Q: The target is the cell shape determination protein CcmA from Alphaproteobacteria: MFSRDSDKKERSYTSSSVIGTEMQINGNIKCQGHLVLKGKVKGNIECENLNISSEGNLRGNIKSHQSVIGGNFEGDVFSESLAIESSANIKGNLYYNSLEAEPGAKLDVQFIMGLEKEKEKEKKVKSSSKNSVKASKAKGTNG

The starting nanobody, numbered sequentially rather than by an antibody scheme, is: EVQLVESGGGVVQPGGSLRLSCVASRILDDSSIMAWYRQTPGNQRDWLATIVSERMIFYADSVKGRFTVSRDNAKNTVYLQMNSLRPEDTALYYCRDHDFGYWGQGTLVTVSS

The two are predicted to dock like this:
């Protein structure tokens, strides 16, 4: 429920939750804000903004508004905005409405763009660091 | 454990329409990720569509414009509306609960005259 009073008086905490390098979590994580993953997680993450740092390791699925992946990830990503940093090592399916990818990332992925892709058909960008197999075996089968 | 029950499959002529339903045994909400796949004998399952939210819906190129996925959380049900059906759409159609990795048993769609 959104009201004028909550808009005027409520302070939105700009907080980052950090899973440090020595942490290992088996389980699902829901975070309403920004989550920085430097440790290991096996499970699904839902948050507004996810940053997997270069030392981070996630095996599971991501649902977010924005994801920045700089570490090791295996699973499916569902993000409005997805950024892949040069240090990333990713295997799985990437679903996004917008994508930025730095050269150097290691990708064994399918790229699945949402309905905004009519504008991008002339700017094809493929990662040069990994093969992308498009045939039937890579299309979101099995998570 | 989540159970998924697909229904609505059948025999239809080319150009026809079918609506598939998938009822989940768990409560679906706006954070649930649900998907449709299909499979022909001897082949891997092909992804068709995924509904993540009203603003994040994804389709395979082979069905874009012909198939529409939707969700009714009050009924714990995901739908696949299939229009302009072609013989190559003949397959066993599966619902998948992506959050937990469960599959339904499938519902058969046959497109032939």
């Amino acid at each position: 429920m959104f009201s004028r009073d909550s808009d005027k008086k409520e302070r939105s905490y700009t907080s980052s939750s950090v899973i440090g390098t020595e942490m290992q979590i088996n389980g699902n994580i829901k975070c309403q804000g920004h989550l920085v993953l430097k440790g290991k997680v096996k499970g699904n993450i839902e948050c507004e903004n996810l940053n997997i740092s270069s030392e981070g390791n996630l095996r599971g699925n991501i649902k977010s508004h924005q994801s920045v992946i700089g570490g090791n990830f295996e699973g499916d990503v569902f993000s409005e905005s997805l950024a892949i940093e040069s240090s990333a090592n990713i295997k799985g399916n990437l679903y996004y409405n917008s994508l930025e990818a730095e050269p150097g990332a290691k990708l064994d992925v399918q790229f699945i763009m949402g309905l905004e892709k009519e504008k991008e058909k002339e700017k094809k960008v493929k990662s040069s660091s990994k093969n992308s197999v498009k045939a039937s075996k890579a299309k979101g089968t099995n998570g | 454990e989540v159970q998924l029950v697909e229904s609505g499959g059948g025999v239809v002529q080319p150009g026809g329409s079918l609506r598939l339903s998938c009822v989940a045994s768990r409560i679906l909400d706006d954070s649930s990720i649900m998907a449709w796949y299909r499979q022909t004998p001897g082949n891997q399952r092909d992804w068709l569509a995924t509904i993540v939210s009203e603003r994040m819906i994804f389709y395979a190129d082979s069905v874009k414009g012909r198939f529409t996925v939707s969700r009714d959380n009050a009924k714990n049900t995901v739908y696949l509306q299939m229009n302009s059906l072609r013989p190559e759409d003949t397959a066993l159609y599966y619902c998948r609960d992506h959050d937990f990795g469960y599959w339904g048993q499938g519902t058969l769609v046959t497109v032939s005259s």

A: All structures and effects on binding here are computed, so they are plausible estimates rather than measurements.

Q: What does Val52Leu do in the binder's CDR2?

A: Val52 rests against the target's Lys63 and Phe78, with a backbone hydrogen bond to Lys63. The mutant ranks lower than the start. It has no reliable placement on the target, so crowding by the longer leucine is only a guess.

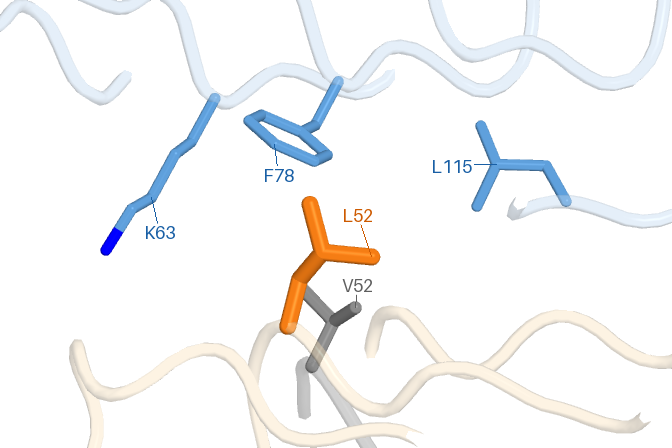
Val52Leu is shown with the old side chain in gray, the new one in orange, and target Lys63, Phe78 and Leu115 in blue. Here and below, any dashes link polar atoms that lie close in one sampled model; the text follows the consensus of the predictions, so the two can differ.

Q: And Phe58Leu, also in CDR2?

A: Phe58 lies across target Tyr95, Tyr96, Ile112, Met113 and Gly114. Leucine is predicted to impair binding. The pose becomes uncertain, perhaps because this largely hydrophobic patch needs a broad, flat ring.

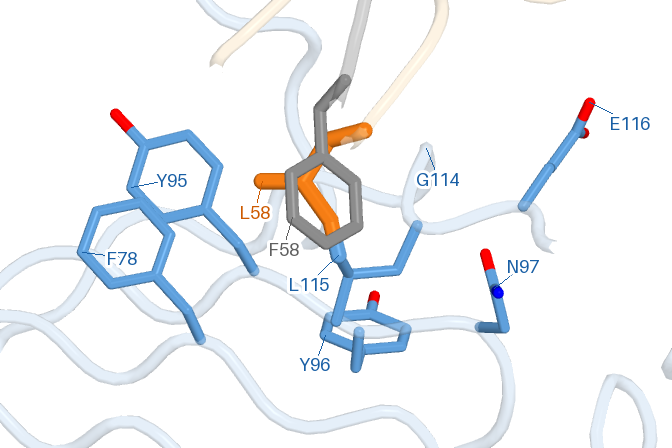
Phe58Leu is shown with target residues including Tyr95, Tyr96 and Gly114.

Q: What about His98Asp in CDR3?

A: His98 hydrogen-bonds to target Asn61 and Asp76 and touches Phe78. The change is predicted to be deleterious. No dependable pose emerges, but a carboxylate beside Asp76 would probably be repelled.

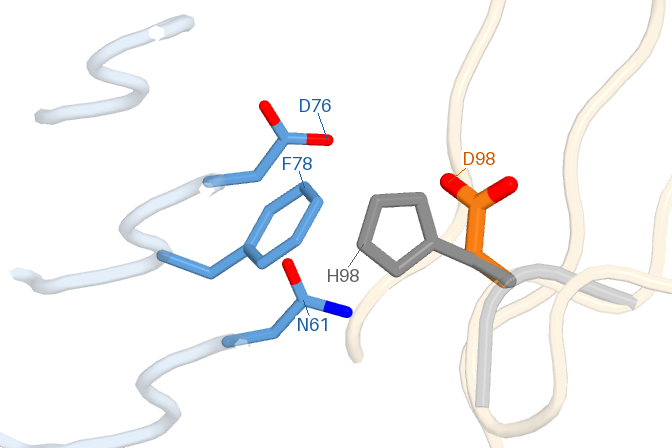
His98Asp is laid onto the earlier pose beside target Asn61, Asp76 and Phe78.

Q: How does Phe58Met fare?

A: This replaces the ring covering the target's Tyr95 and Ile112 patch with a flexible chain. The mutant ranks lower, so the start remains the working design. Its position is unresolved, as with leucine, suggesting that hydrophobicity alone is not enough here.

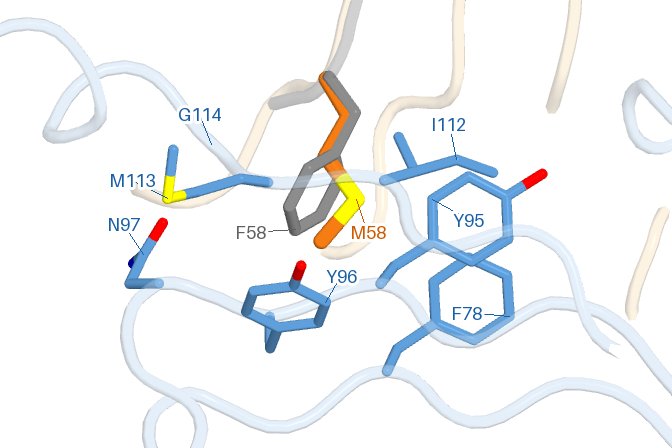
Phe58Met is overlaid on the earlier pose near target Tyr95, Tyr96, Ile112 and Met113.

Q: What happens with Ile33Phe in CDR1?

A: Ile33 sits against target Lys63 and Phe78. With phenylalanine, the modelled interface deteriorates. The binder cannot be placed with confidence, possibly because the ring is too bulky for that space.

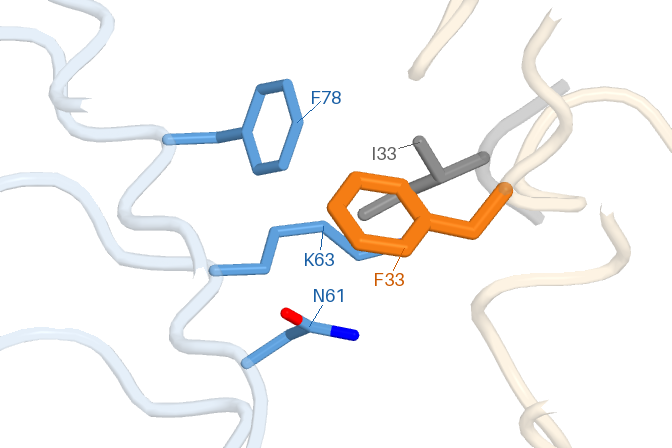
Ile33Phe is shown with target Asn61, Lys63 and Phe78.

Q: And Asp99Met in CDR3?

A: Asp99 makes just a backbone hydrogen bond to target Asn44. This mutant ranks far higher and becomes the working design. Met99 keeps that bond, adds a backbone hydrogen bond to target Asn61, and lies against both asparagines. The longer, uncharged side chain probably covers these strands better, and removing a negative charge near target Glu46 may also help.

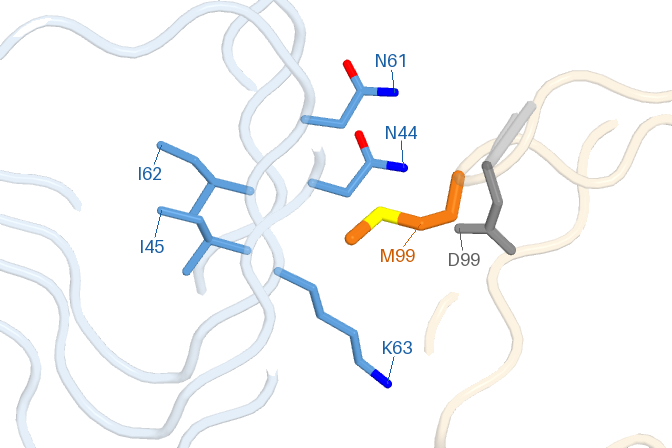
Asp99Met is shown with target Asn44, Ile45, Asn61, Ile62 and Lys63.

Q: What if Asp30Ser and Ser31Ile in CDR1 come together with Phe58Tyr?

A: Asp30 has a backbone hydrogen bond to target Lys63, Ser31 hydrogen-bonds to target Glu46, and Phe58 covers its hydrophobic patch. The combination is predicted to impair binding severely and is dropped.

Both CDR1 bonds disappear: Ser30 only grazes target Lys30 and Glu46, and Ile31 finds no consistent partner. Tyr58 keeps the patch except for target Tyr96. Elsewhere in the binder, framework Trp47 loses target Tyr95 and Ile112, while His98 gains a backbone hydrogen bond to target Asn61. The losses plausibly outweigh that gain, but no single change can be blamed.

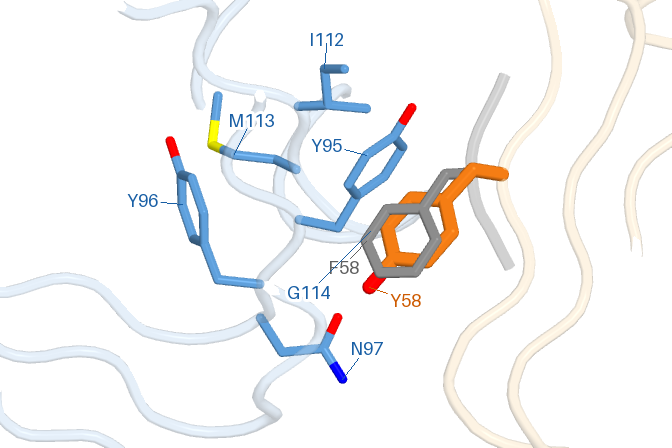
Phe58Tyr is shown with target Tyr95, Tyr96, Ile112, Met113 and Gly114.

Q: What does Phe58Met do with Met99 present?

A: Phe58 still spans the patch around target Tyr95 and Ile112. The mutant ranks far below the working design. Its pose is again unreliable, which supports a need for the ring.

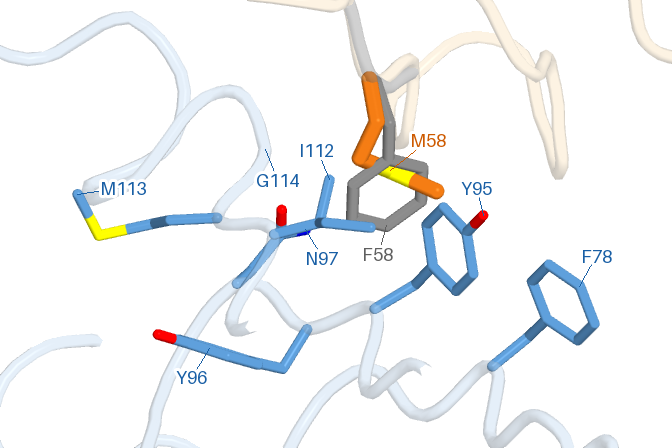
Phe58Met is laid onto the earlier pose near target Tyr95, Tyr96, Ile112 and Met113.

Q: And His98Asp in this background?

A: His98 now hydrogen-bonds to target Asp76 and leans on Phe78 and Tyr95. Aspartate is predicted to be strongly deleterious. There is no trustworthy arrangement to inspect, though charge repulsion and lost aromatic contacts are likely causes.

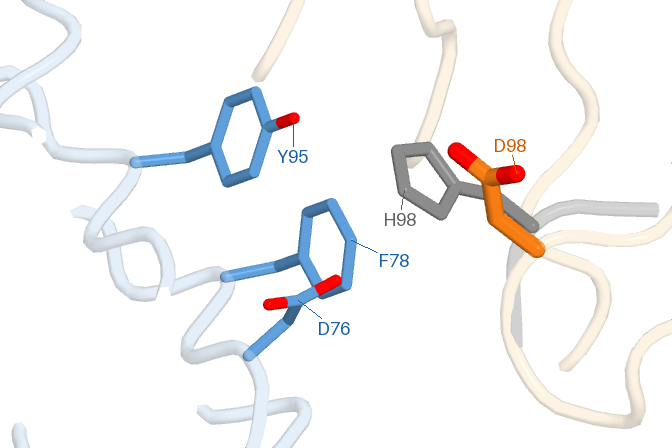
His98Asp is shown with target Asp76, Phe78 and Tyr95.

Q: What about the opposite charge, His98Arg?

A: Arginine replaces the same histidine between target Asp76, Phe78 and Tyr95. The mutant ranks lower. Arg98 forms a salt bridge with Asp76 and a backbone hydrogen bond to target Asn61, but no longer touches either aromatic ring. Complementary charge apparently does not make up for histidine's fit.

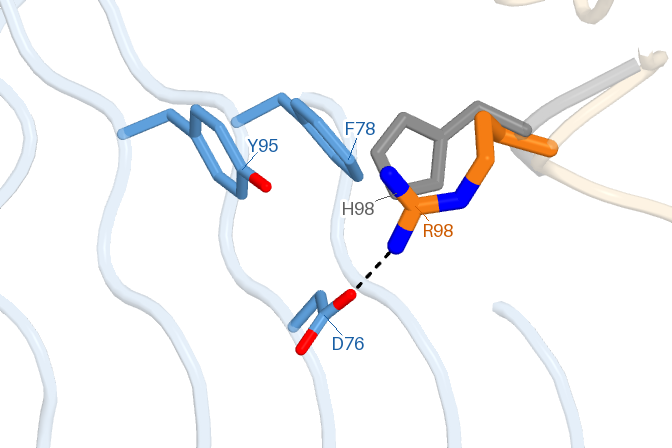
His98Arg is shown with target Asp76, Phe78 and Tyr95.

Q: How does Ile33Phe behave alongside Met99?

A: Ile33 still contacts target Lys63 and Phe78. The modelled interface deteriorates sharply with the change. Once more the binder has no convincing placement, consistent with too little room for a ring.

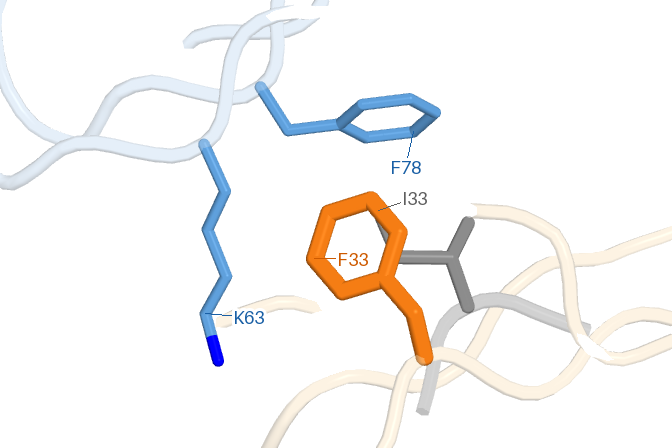
Ile33Phe is shown with target Lys63 and Phe78.

Q: What does Phe100Arg do in CDR3?

A: Phe100 only brushes target Asn28 and Asn44. The change is predicted to be roughly neutral and is not carried forward. Arg100 makes no lasting contact, so presumably little is lost or gained.

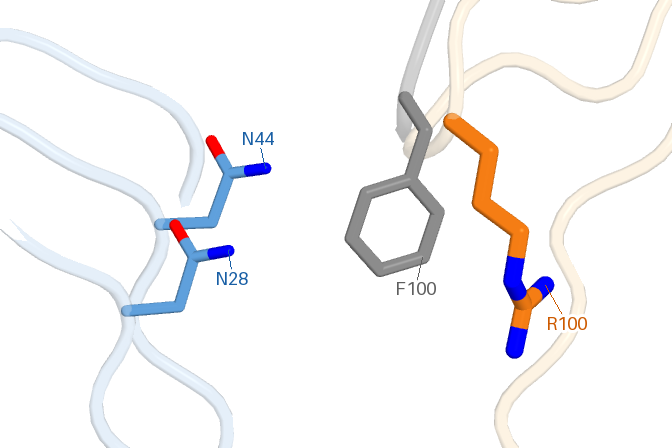
Phe100Arg is shown with target Asn28 and Asn44.

Q: And Ile33Val?

A: This trims one carbon from the side chain facing target Lys63 and Phe78. It is predicted to improve binding and joins the working design. Val33 keeps both contacts, and the binder's Met99 now also reaches target Ile62 and Phe78. The smaller residue may let methionine settle in, which would also fit the poor showing of bulky phenylalanine.

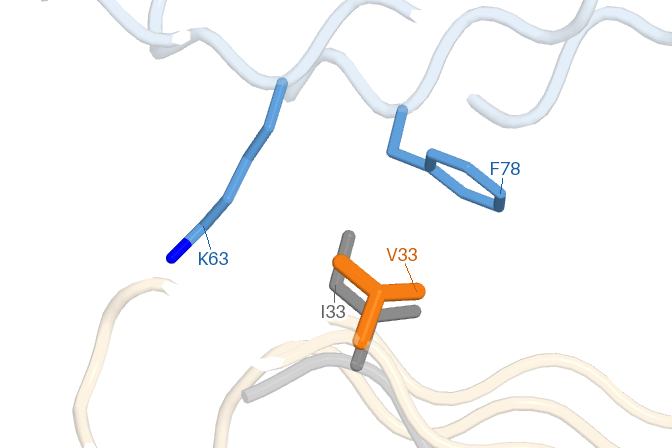
Ile33Val is shown with target Lys63 and Phe78.

Q: What happens with His98Tyr?

A: His98 hydrogen-bonds to target Asp76, has a backbone hydrogen bond to Asn61, and touches Phe78 and Tyr95. The mutant ranks far lower. Tyr98 still bonds to Asp76 and meets Phe78, but loses Tyr95 and the Asn61 bond. The binder's Met99 also loses its bond to Asn61 and its contacts with target Ile62 and Phe78. The larger ring seems to disturb its neighbor, and none of the replacements appears to match histidine's compact, polar ring.

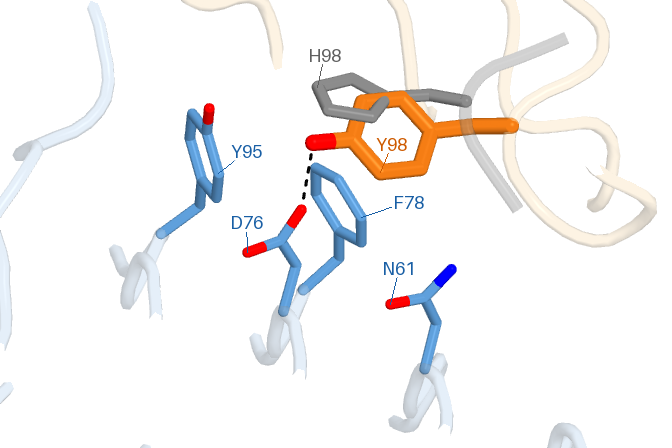
His98Tyr is shown with target Asn61, Asp76, Phe78 and Tyr95.

Q: What about Ile57Val and Tyr59Met in CDR2, together with Phe100Tyr?

A: Ile57 forms a backbone-to-backbone hydrogen bond with target Leu115, Tyr59 rests on that leucine, and Phe100 skims target Asn28 and Asn44. The modelled interface improves, and all three changes enter the working design.

Val57 and Met59 preserve the Leu115 contacts, while Tyr100 settles against both asparagines and hydrogen-bonds to target Glu46. In exchange, binder Asp30 loses its backbone bond to target Lys63, and binder Met56 and Met99 stop packing against target Phe78 and Asn44, respectively. The new hydroxyl is a plausible contributor, but its effect cannot be separated from those of the CDR2 changes.

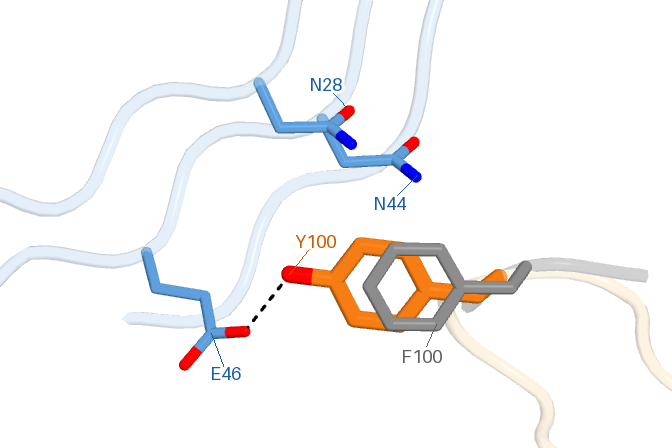
Phe100Tyr is shown with target Asn28, Asn44 and Glu46.

Q: And Arg55Trp in CDR2?

A: Arg55 makes a backbone hydrogen bond to target Asn97. Tryptophan is predicted to impair binding greatly and is not kept. The pose is uncertain, and a backbone contact alone does not explain so large an effect.

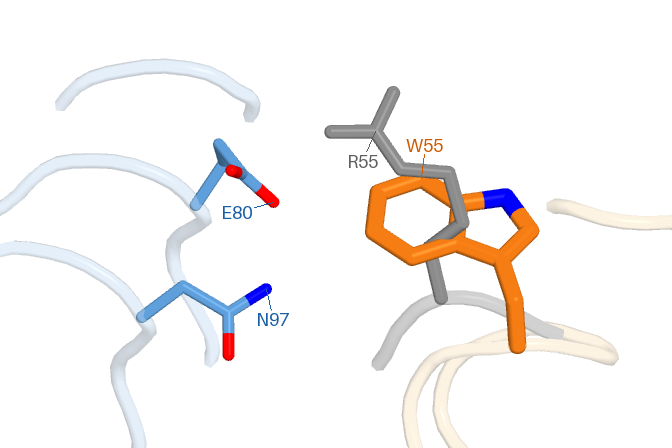
Arg55Trp is overlaid on the earlier pose beside target Glu80 and Asn97.

Q: Which design ranks highest overall?

A: The one carrying Ile33Val, Ile57Val, Tyr59Met, Asp99Met and Phe100Tyr ranks far above the start, and its interface is predicted with confidence. Its sequence is: EVQLVESGGGVVQPGGSLRLSCVASRILDDSSVMAWYRQTPGNQRDWLATIVSERMVFMADSVKGRFTVSRDNAKNTVYLQMNSLRPEDTALYYCRDHMYGYWGQGTLVTVSS

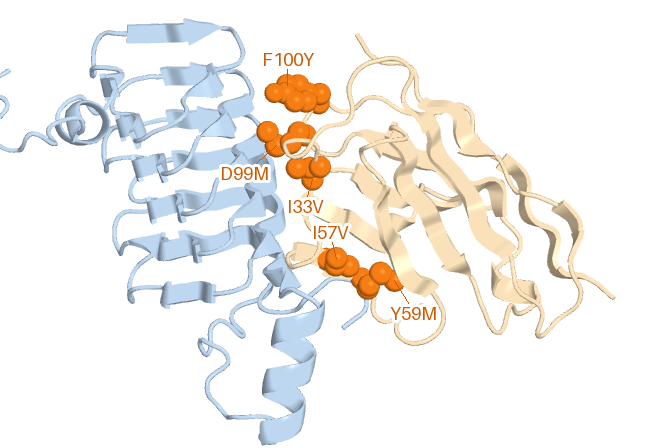
The whole complex is shown with the target in pale blue, the binder in pale orange, and side chains that differ from the start as orange spheres.

Q: What does this target want from a binder?

A: The predictions favor close-fitting side chains across the target's strands. In CDR3, that means histidine at 98, joining target Asp76 to the rings of Phe78 and Tyr95, and methionine at 99, lying along target Asn61, Ile62, Lys63 and Phe78. Tyrosine at 100 suits the polar edge at target Asn28, Asn44 and Glu46, although its support comes only from a combined mutant.

Small, branched valines are favored at binder positions 33 and 52, against target Lys63 and Phe78. Phenylalanine is favored at 58, sharing the target's Tyr95 and Ile112 patch with binder Trp47. Beyond it, binder Val57 and Met59 hold target Leu115, and framework Lys64 forms a salt bridge with target Glu118, though no mutant tests that bridge.

The predictions argue against extra bulk at 33 or 52, leucine or methionine at 58, tryptophan at 55, and aspartate, arginine or tyrosine at 98.